Interviewer: What surface of the target does the binder cover?

Designer: A mostly helical face of a DUF7793 domain-containing protein from a Sphingobacteriaceae bacterium, where a hydrophobic patch lies beside charged side chains and loops. The structures and binding effects here are model predictions, so experiments might show something different.

Interviewer: The target sequence is: MTQNNITETRTASIHIDKNDIVIITMKNCGKVDEYDVLDFNLVLRHLTGGKPVLKLFDGRANWSMDRKAKERAKLENSAHHTLARAVVVSNFIKAALFKYLHELGKKGFPQEFFTDKDEAYKWLLSLKEKPKG

The starting design, a three-helix minibinder, is: METRKERKERREREAREVRERVKKARKHRKNGDIEEAKRIFLKAYDDIDDSEEALQILAKYAIEVLEEEQQ

Computed backbone of the complex, before any changes:
């Protein structure tokens, strides 16, 4: 995995860093449709080779998903190989919404919410260095 | 193409619908129908297009539920 090769889609900048953490930064793109989700996940599959990865999702920008995008994202979340995901949000009220949605979606991976990107990254690094014997 | 007035009216409708759905979900939880309350919540979220007010109403309900689960 090469560092500093940033792939741009209409909705996000995506790359894998030196610690094999996938960094996803949402753009101020307005409404995300189902084709944007497909493009996004095609890039992820290309970058990761389909292997389980740690993800940092910076979702603080101004964006939303329409119904078909939400449906596609649910399918991709359940099918993708995610070891853990740190989600950076603009406020804790929205964090609660997404926390409860994650619980109801029968998640198969740890997910945590942060308002500080550096804290999110540190949390992911702590997981990469596990297990402690 | 949706006009500015039509967008405002749609967003207001989304907020009203979410308020009604949250009321129903809360009633179902009070009556022990936990799975129905979860189904209503998921459907409400899926039906919101871009109403920030609707999302906040649903998020505050999520806080209410999460706090109850910790008791």
């Amino acid at each position: 995995m090469t560092q500093n090769n940033i792939t741009e889609t209409r909705t996000a900048s995506i790359h894998i860093d030196k610690n094999d953490i996938v960094i996803i930064t949402m753009k101020n793109c307005g409404k995300v449709d189902e084709y944007d989700v497909l493009d996004f996940n095609l890039v992820l599959r290309h970058l990761t080779g389909g292997k389980p990865v740690l993800k940092l999702f910076d979702g603080r920008a101004n964006w939303s998903m329409d119904r078909k995008a939400k449906e596609r994202a649910k399918l991709e979340n359940s099918a993708h190989h995610t070891l853990a995901r740190a989600v950076v949000v603009s406020n804790f009220i929205k964090a609660a919404l997404f926390k409860y949605l994650h619980e109801l979606g029968k998640k198969g991976f740890p997910q945590e919410f942060f308002t500080d990107k550096d804290e999110a990254y540190k949390w992911l690094l702590s997981l990469k260095e596990k297990p402690k014997g | 193409m949706e006009t500015r007035k039509e967008r405002k009216e749609r967003r207001e409708r989304e907020a009203r619908e979410v308020r009604e759905r949250v009321k129903k979900a809360r009633k179902h939880r009070k009556n022990g129908d936990i799975e129905e309350a979860k189904r209503i919540f998921l459907k409400a979220y899926d039906d919101i297009d871009d109403s920030e007010e609707a999302l906040q109403i649903l998020a505050k309900y999520a806080i209410e539920v999460l706090e109850e689960e910790q008791q």

What happens with K38Y+D49E in the binder?

Designer: Predicted binding is far weaker. Binder K38 rests against target L104, and loop residue D49 forms a salt bridge with target K31. The candidate has no reliable pose, so either the bulky ring or the longer acid could be responsible.

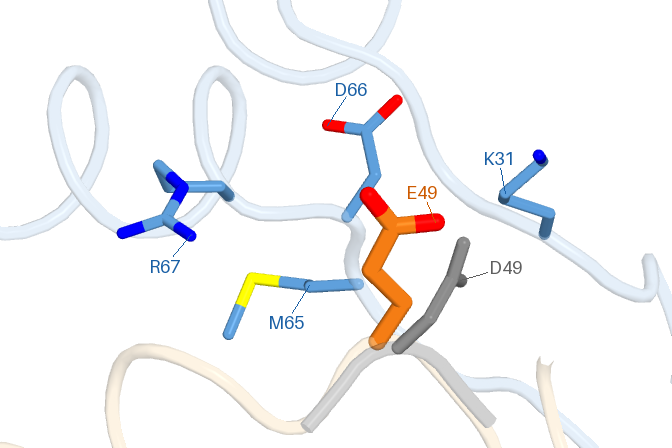
D49E near target K31, M65, D66 and R67, with the old side chain gray, the new one orange and target residues blue. Throughout, dashed lines are the polar contacts of just the one model drawn; the text goes by what most predictions agree on, which may be fewer bonds.

Interviewer: And A59I+I63P, in the third helix?

Designer: A large predicted loss, with no dependable placement. Both original residues touch target I93, and I63 also reaches A96. Isoleucine may crowd position 59, while proline may disrupt the helix.

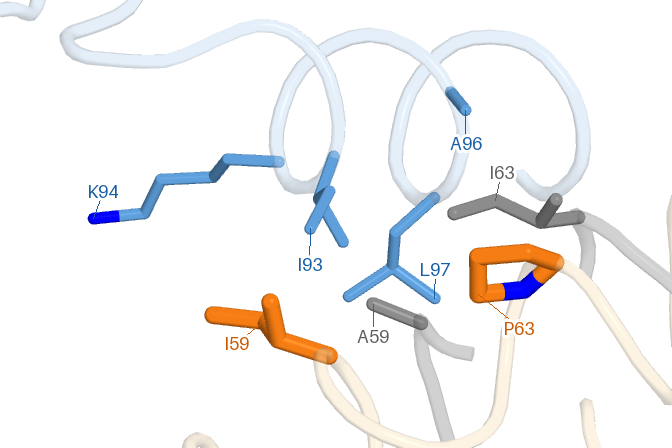
A59I+I63P beside target I93, K94, A96 and L97.

Interviewer: What about A62V+I63V?

Designer: Computed binding holds level, so the reference stays. Valine 62 keeps alanine's contact with target Y100 and adds L97, but the shorter residue 63 leaves I93 and only grazes A96. Binder Y45 and L66 also shed contacts, so gains and losses may cancel.

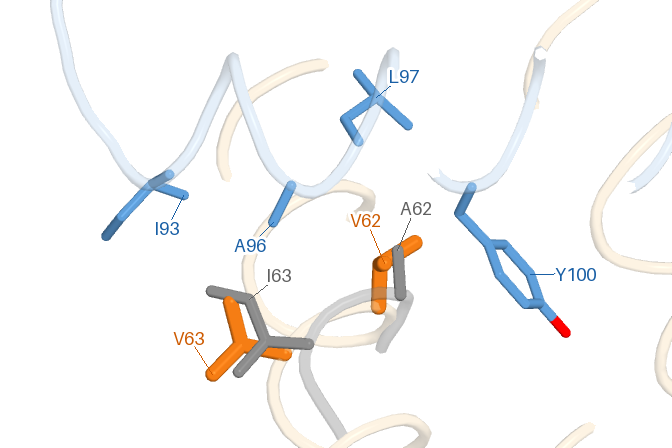
A62V+I63V with target I93, A96, L97 and Y100.

Interviewer: How does Y45Q+D46N fare in the second helix?

Designer: Predicted affinity falls. Glutamine retains tyrosine's backbone hydrogen bond to target K70 and its packing against K70 and L101, but misses L97 and F98. Asparagine gives up the salt bridge from D46 to target K74. Either loss could matter.

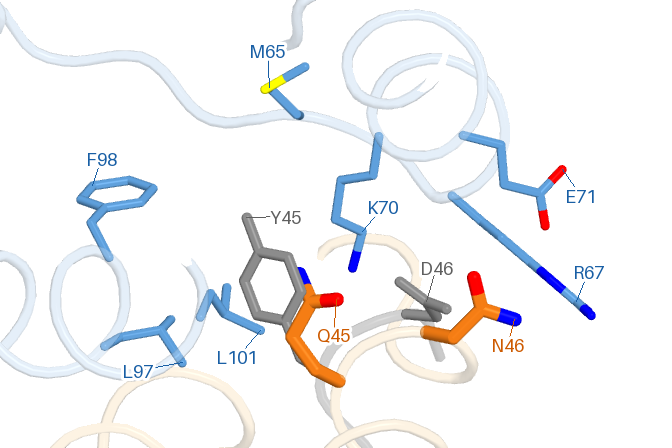
Y45Q+D46N among target R67, K70, E71, L97, F98 and L101.

Interviewer: What does A59Y do alone?

Designer: The modelled interface deteriorates sharply, and no convincing pose remains. Alanine sits against target I93, and I infer that there is too little room there for an aromatic ring.

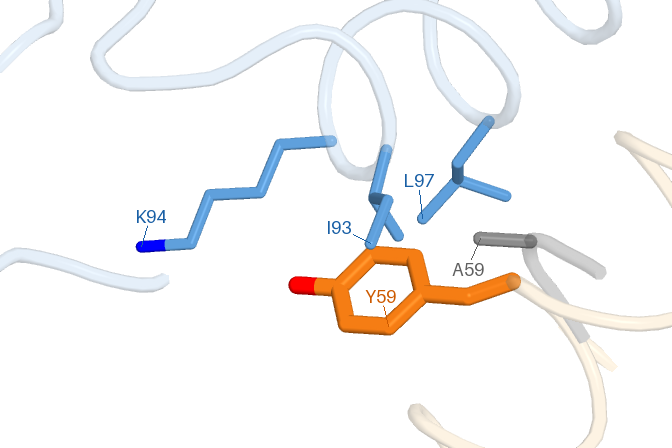
A59Y next to target I93, K94 and L97.

Interviewer: And Y45I+D49H?

Designer: Computed binding goes down steeply, leaving the pose uncertain. The pair removes both the ring lying against target K70, L97, F98 and L101 and the acid paired with target K31. Their effects cannot be separated here.

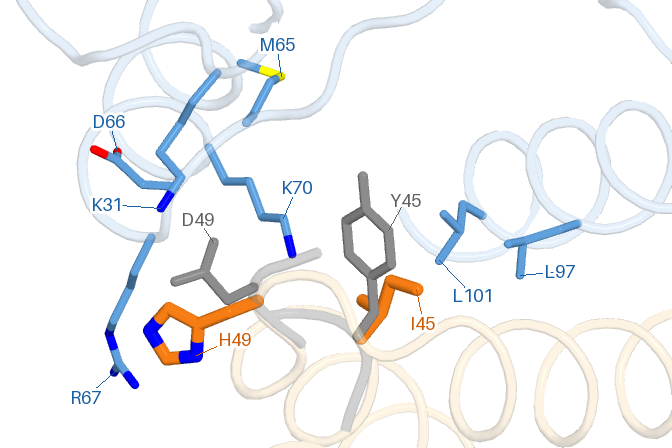
Y45I+D49H with target K31, R67, K70, L97 and L101.

Interviewer: What comes of A59G+L66K?

Designer: Predicted binding is stronger, and this becomes the reference. Glycine only brushes target I93, A96 and L97, while lysine trades leucine's packing on A96, K99 and Y100 for a light touch on K99. Binder Y45 loses target L97, but binder L55 now meets it, and binder K60 meets I93. Removing the methyl group may let the helix settle differently, though neither substitution is isolated.

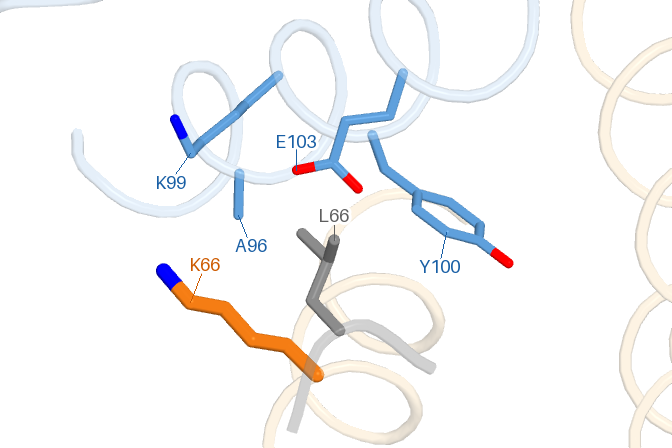
L66K near target A96, K99, Y100 and E103.

Interviewer: From there, what about F41R+K66R?

Designer: Predicted affinity falls a long way, and the binder adopts a different pose. Binder F41, in the second helix, covers target L97, Y100, L101 and L104. Arginine 41 instead pairs with target D39, while arginine 66 lies against target T9 and R10. A charge probably suits the original hydrophobic patch poorly, though both substitutions could contribute.

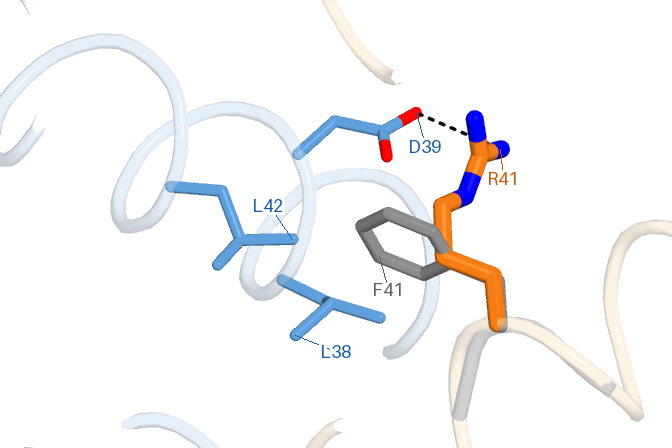
F41R with target L38, D39 and L42, the earlier binder overlaid on the candidate's pose.

Interviewer: And L42V+D46L in the binder?

Designer: The modelled interface improves, so both carry forward. Valine retreats to the edge of target L104. Leucine 46 replaces the K74 salt bridge with packing against target R67 and K70 and a backbone hydrogen bond to K70, and binder K66 gains contact with Y100. Arginine and lysine have long hydrocarbon stems that could suit leucine, but the credit belongs to the pair.

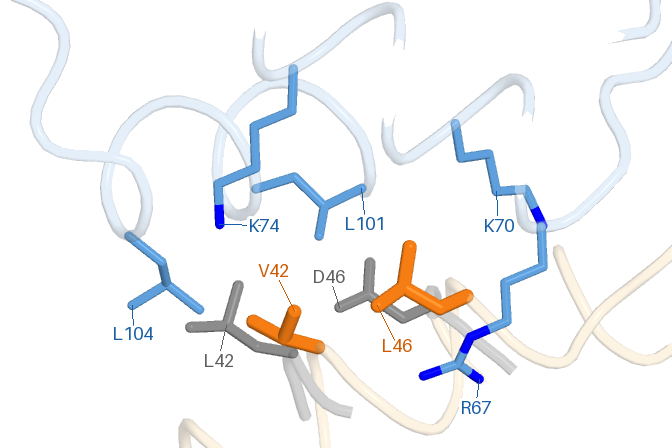
L42V+D46L with target R67, K70, K74, L101 and L104.

Interviewer: How about K60Q+A62L?

Designer: Predicted binding is much weaker, without a trustworthy pose. In the reference, binder K60 leans on target I93 and A62 on Y100. Leucine may be too large where valine is tolerated, or losing the lysine may hurt.

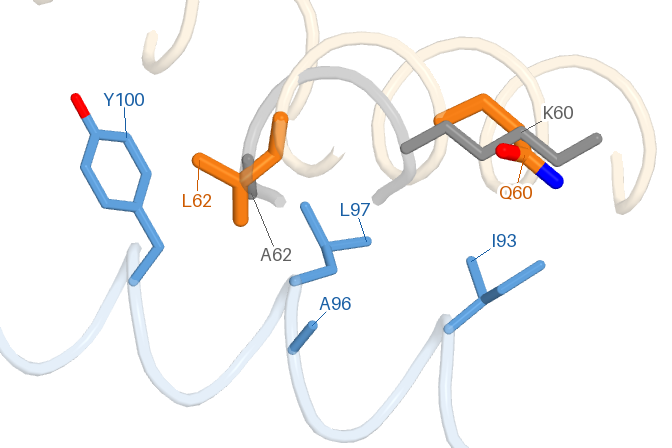
K60Q+A62L beside target I93, A96, L97 and Y100.

Interviewer: What happens with E12A+I48E?

Designer: Predicted affinity is essentially unchanged, and neither is kept. Position 12, in the first helix, has no lasting target contact either way. Loop position 48 keeps its hydrogen bond to target K70, which uses the binder's backbone. Binder D49 and D50 gain contacts with target S64, M65 and R67, perhaps offset by binder L46 losing its packing.

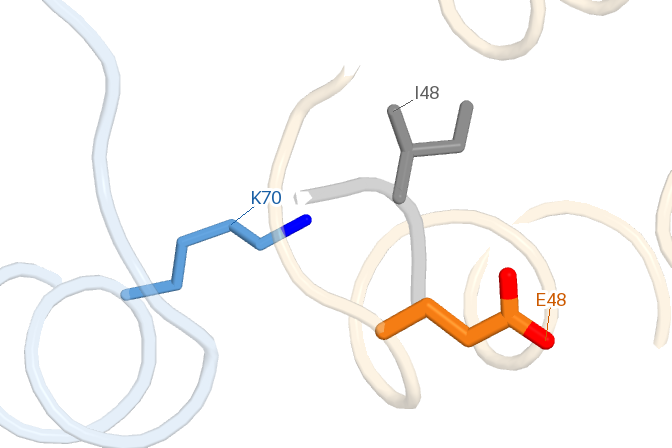
I48E beside target K70.

Interviewer: And K43E?

Designer: A predicted gain, making this the reference. Lysine 43, in the second helix, puts a positive charge close to target R67, whereas glutamate forms a salt bridge with it. Turning repulsion into attraction is the likely explanation, and here the substitution stands alone.

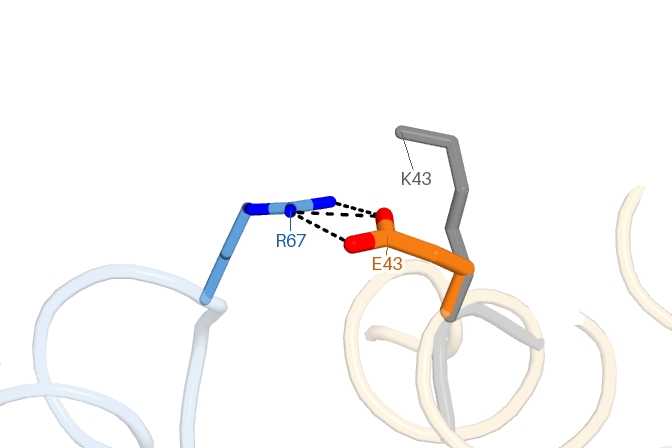
K43E beside target R67.

Interviewer: What does E69L do?

Designer: Computed binding stays about the same, so glutamate remains. This position late in the third helix lies near target E103 in the starting design, but neither side chain makes a persistent contact now. Leucine apparently finds nothing to cover.

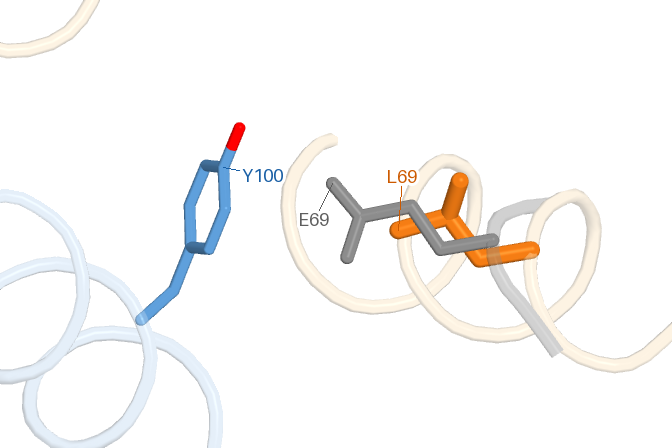
E69L near target Y100.

Interviewer: And K66R by itself?

Designer: The modelled interface is about as good, and lysine stays. In the current reference, binder K66 forms a salt bridge with target E103. Arginine preserves it, and binder I63 picks up target I93. This tolerance points to F41R as the likelier cause of the earlier change in pose, although the surrounding design differs.

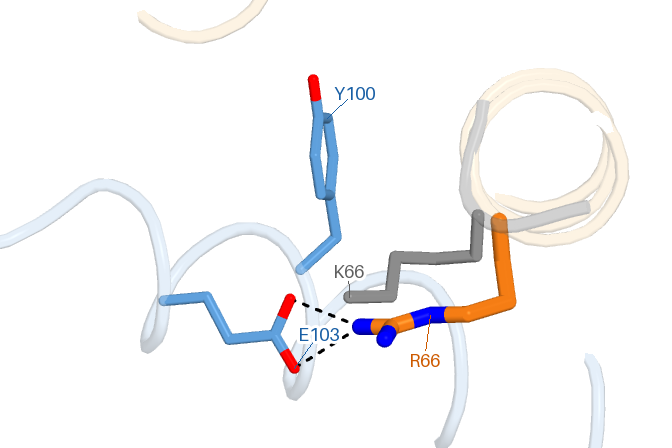
K66R with target Y100 and E103.

Interviewer: What about L58W, in the third helix?

Designer: Computed binding goes down. Tryptophan still contacts target L97 as leucine does, but binder E43 and L46 lose R67, and binder Y45 loses F98. The binder's loop makes new contacts with target M65 and R67, apparently not enough to compensate. The large ring may push the second helix out of position.

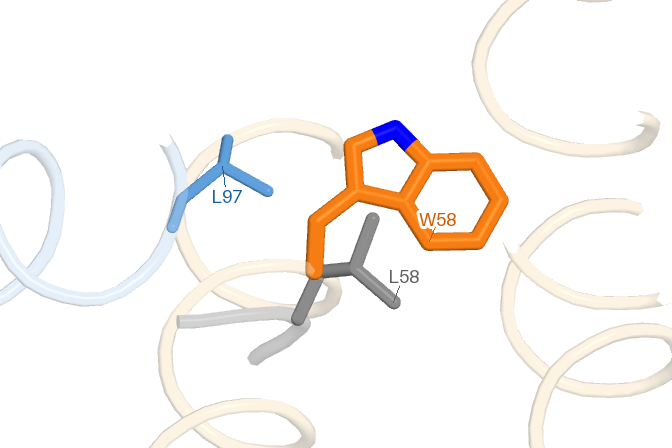
L58W against target L97.

Interviewer: How does A62E fare?

Designer: A large predicted loss, and the binder finds no credible pose. Alanine fits against target Y100, and glutamate would probably bury a charge among hydrophobic side chains. Together with the valine and leucine candidates, this suggests a need for something small and nonpolar.

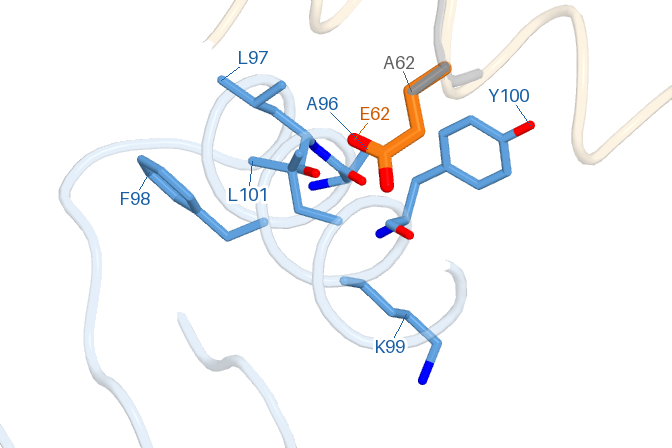
A62E overlaid on the earlier design's pose, near target A96, L97, Y100 and L101.

Interviewer: And D49T?

Designer: Predicted affinity hardly moves, so aspartate stays. Threonine gives up the salt bridge to target K31 and only skims S64 and M65. That bridge looks dispensable, so its loss alone is unlikely to explain the earlier results for the pairs containing D49E and D49H.

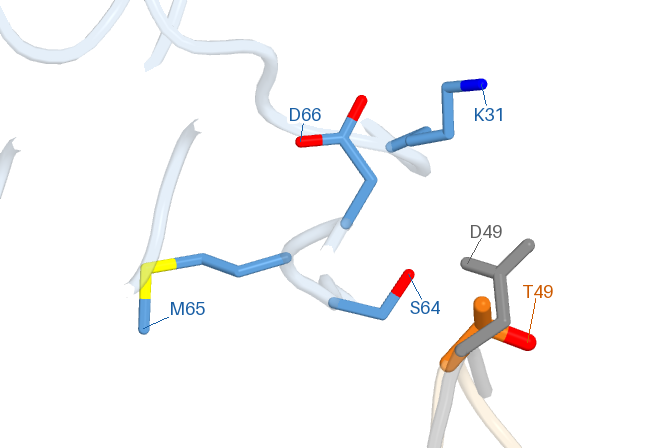
D49T with target K31, S64, M65 and D66.

Interviewer: What about L55N?

Designer: Predicted binding is weaker. Both side chains touch target L97 from the third helix, so the contacts alone don't explain it. A polar amide is plausibly a poorer partner for leucine, and asparagine also favors helices less.

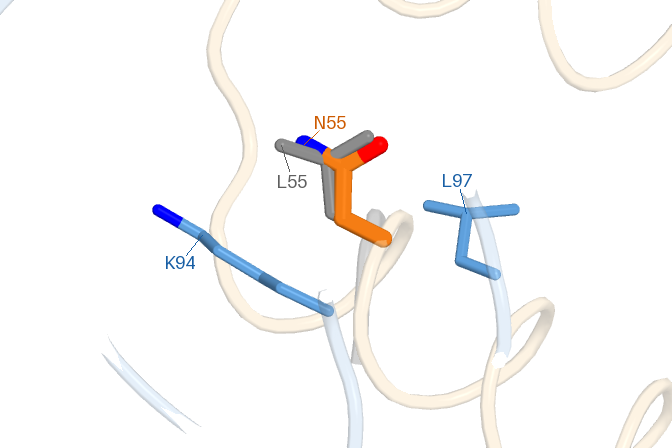
L55N near target K94 and L97.

Interviewer: Which design comes out best overall?

Designer: The one carrying L42V+K43E+D46L+A59G+L66K. Its predicted binding is far stronger than the starting design's, and its interface is modelled with confidence.

Its sequence is: METRKERKERREREAREVRERVKKARKHRKNGDIEEAKRIFVEAYLDIDDSEEALQILGKYAIEVKEEEQQ

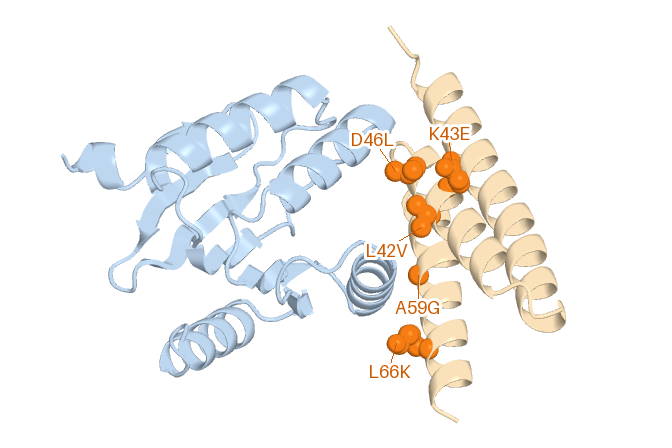
The whole final complex, with the target pale blue, the binder pale orange and side chains that differ from the start as orange spheres.

Interviewer: What does this target want from a binder?

Designer: The predictions favor hydrophobic cover for target L97, F98, Y100, L101 and L104. Binder F41 and Y45 supply aromatic rings, though neither is varied alone, and leucines at 55 and 58 meet L97. Small residues are preferred at binder positions 59 and 62: glycine or alanine at the first, alanine or perhaps valine at the second.

Around that core, they favor an acid at binder 43 facing target R67, and accept leucine at 46 against R67 and K70, and lysine or arginine at 66 facing E103. Binder positions 12, 48, 49 and 69 look more forgiving.

They disfavor bulk at binder 58 and 59, charge at 62 and probably 41, a polar amide at 55, and a positive side chain at 43 beside target R67.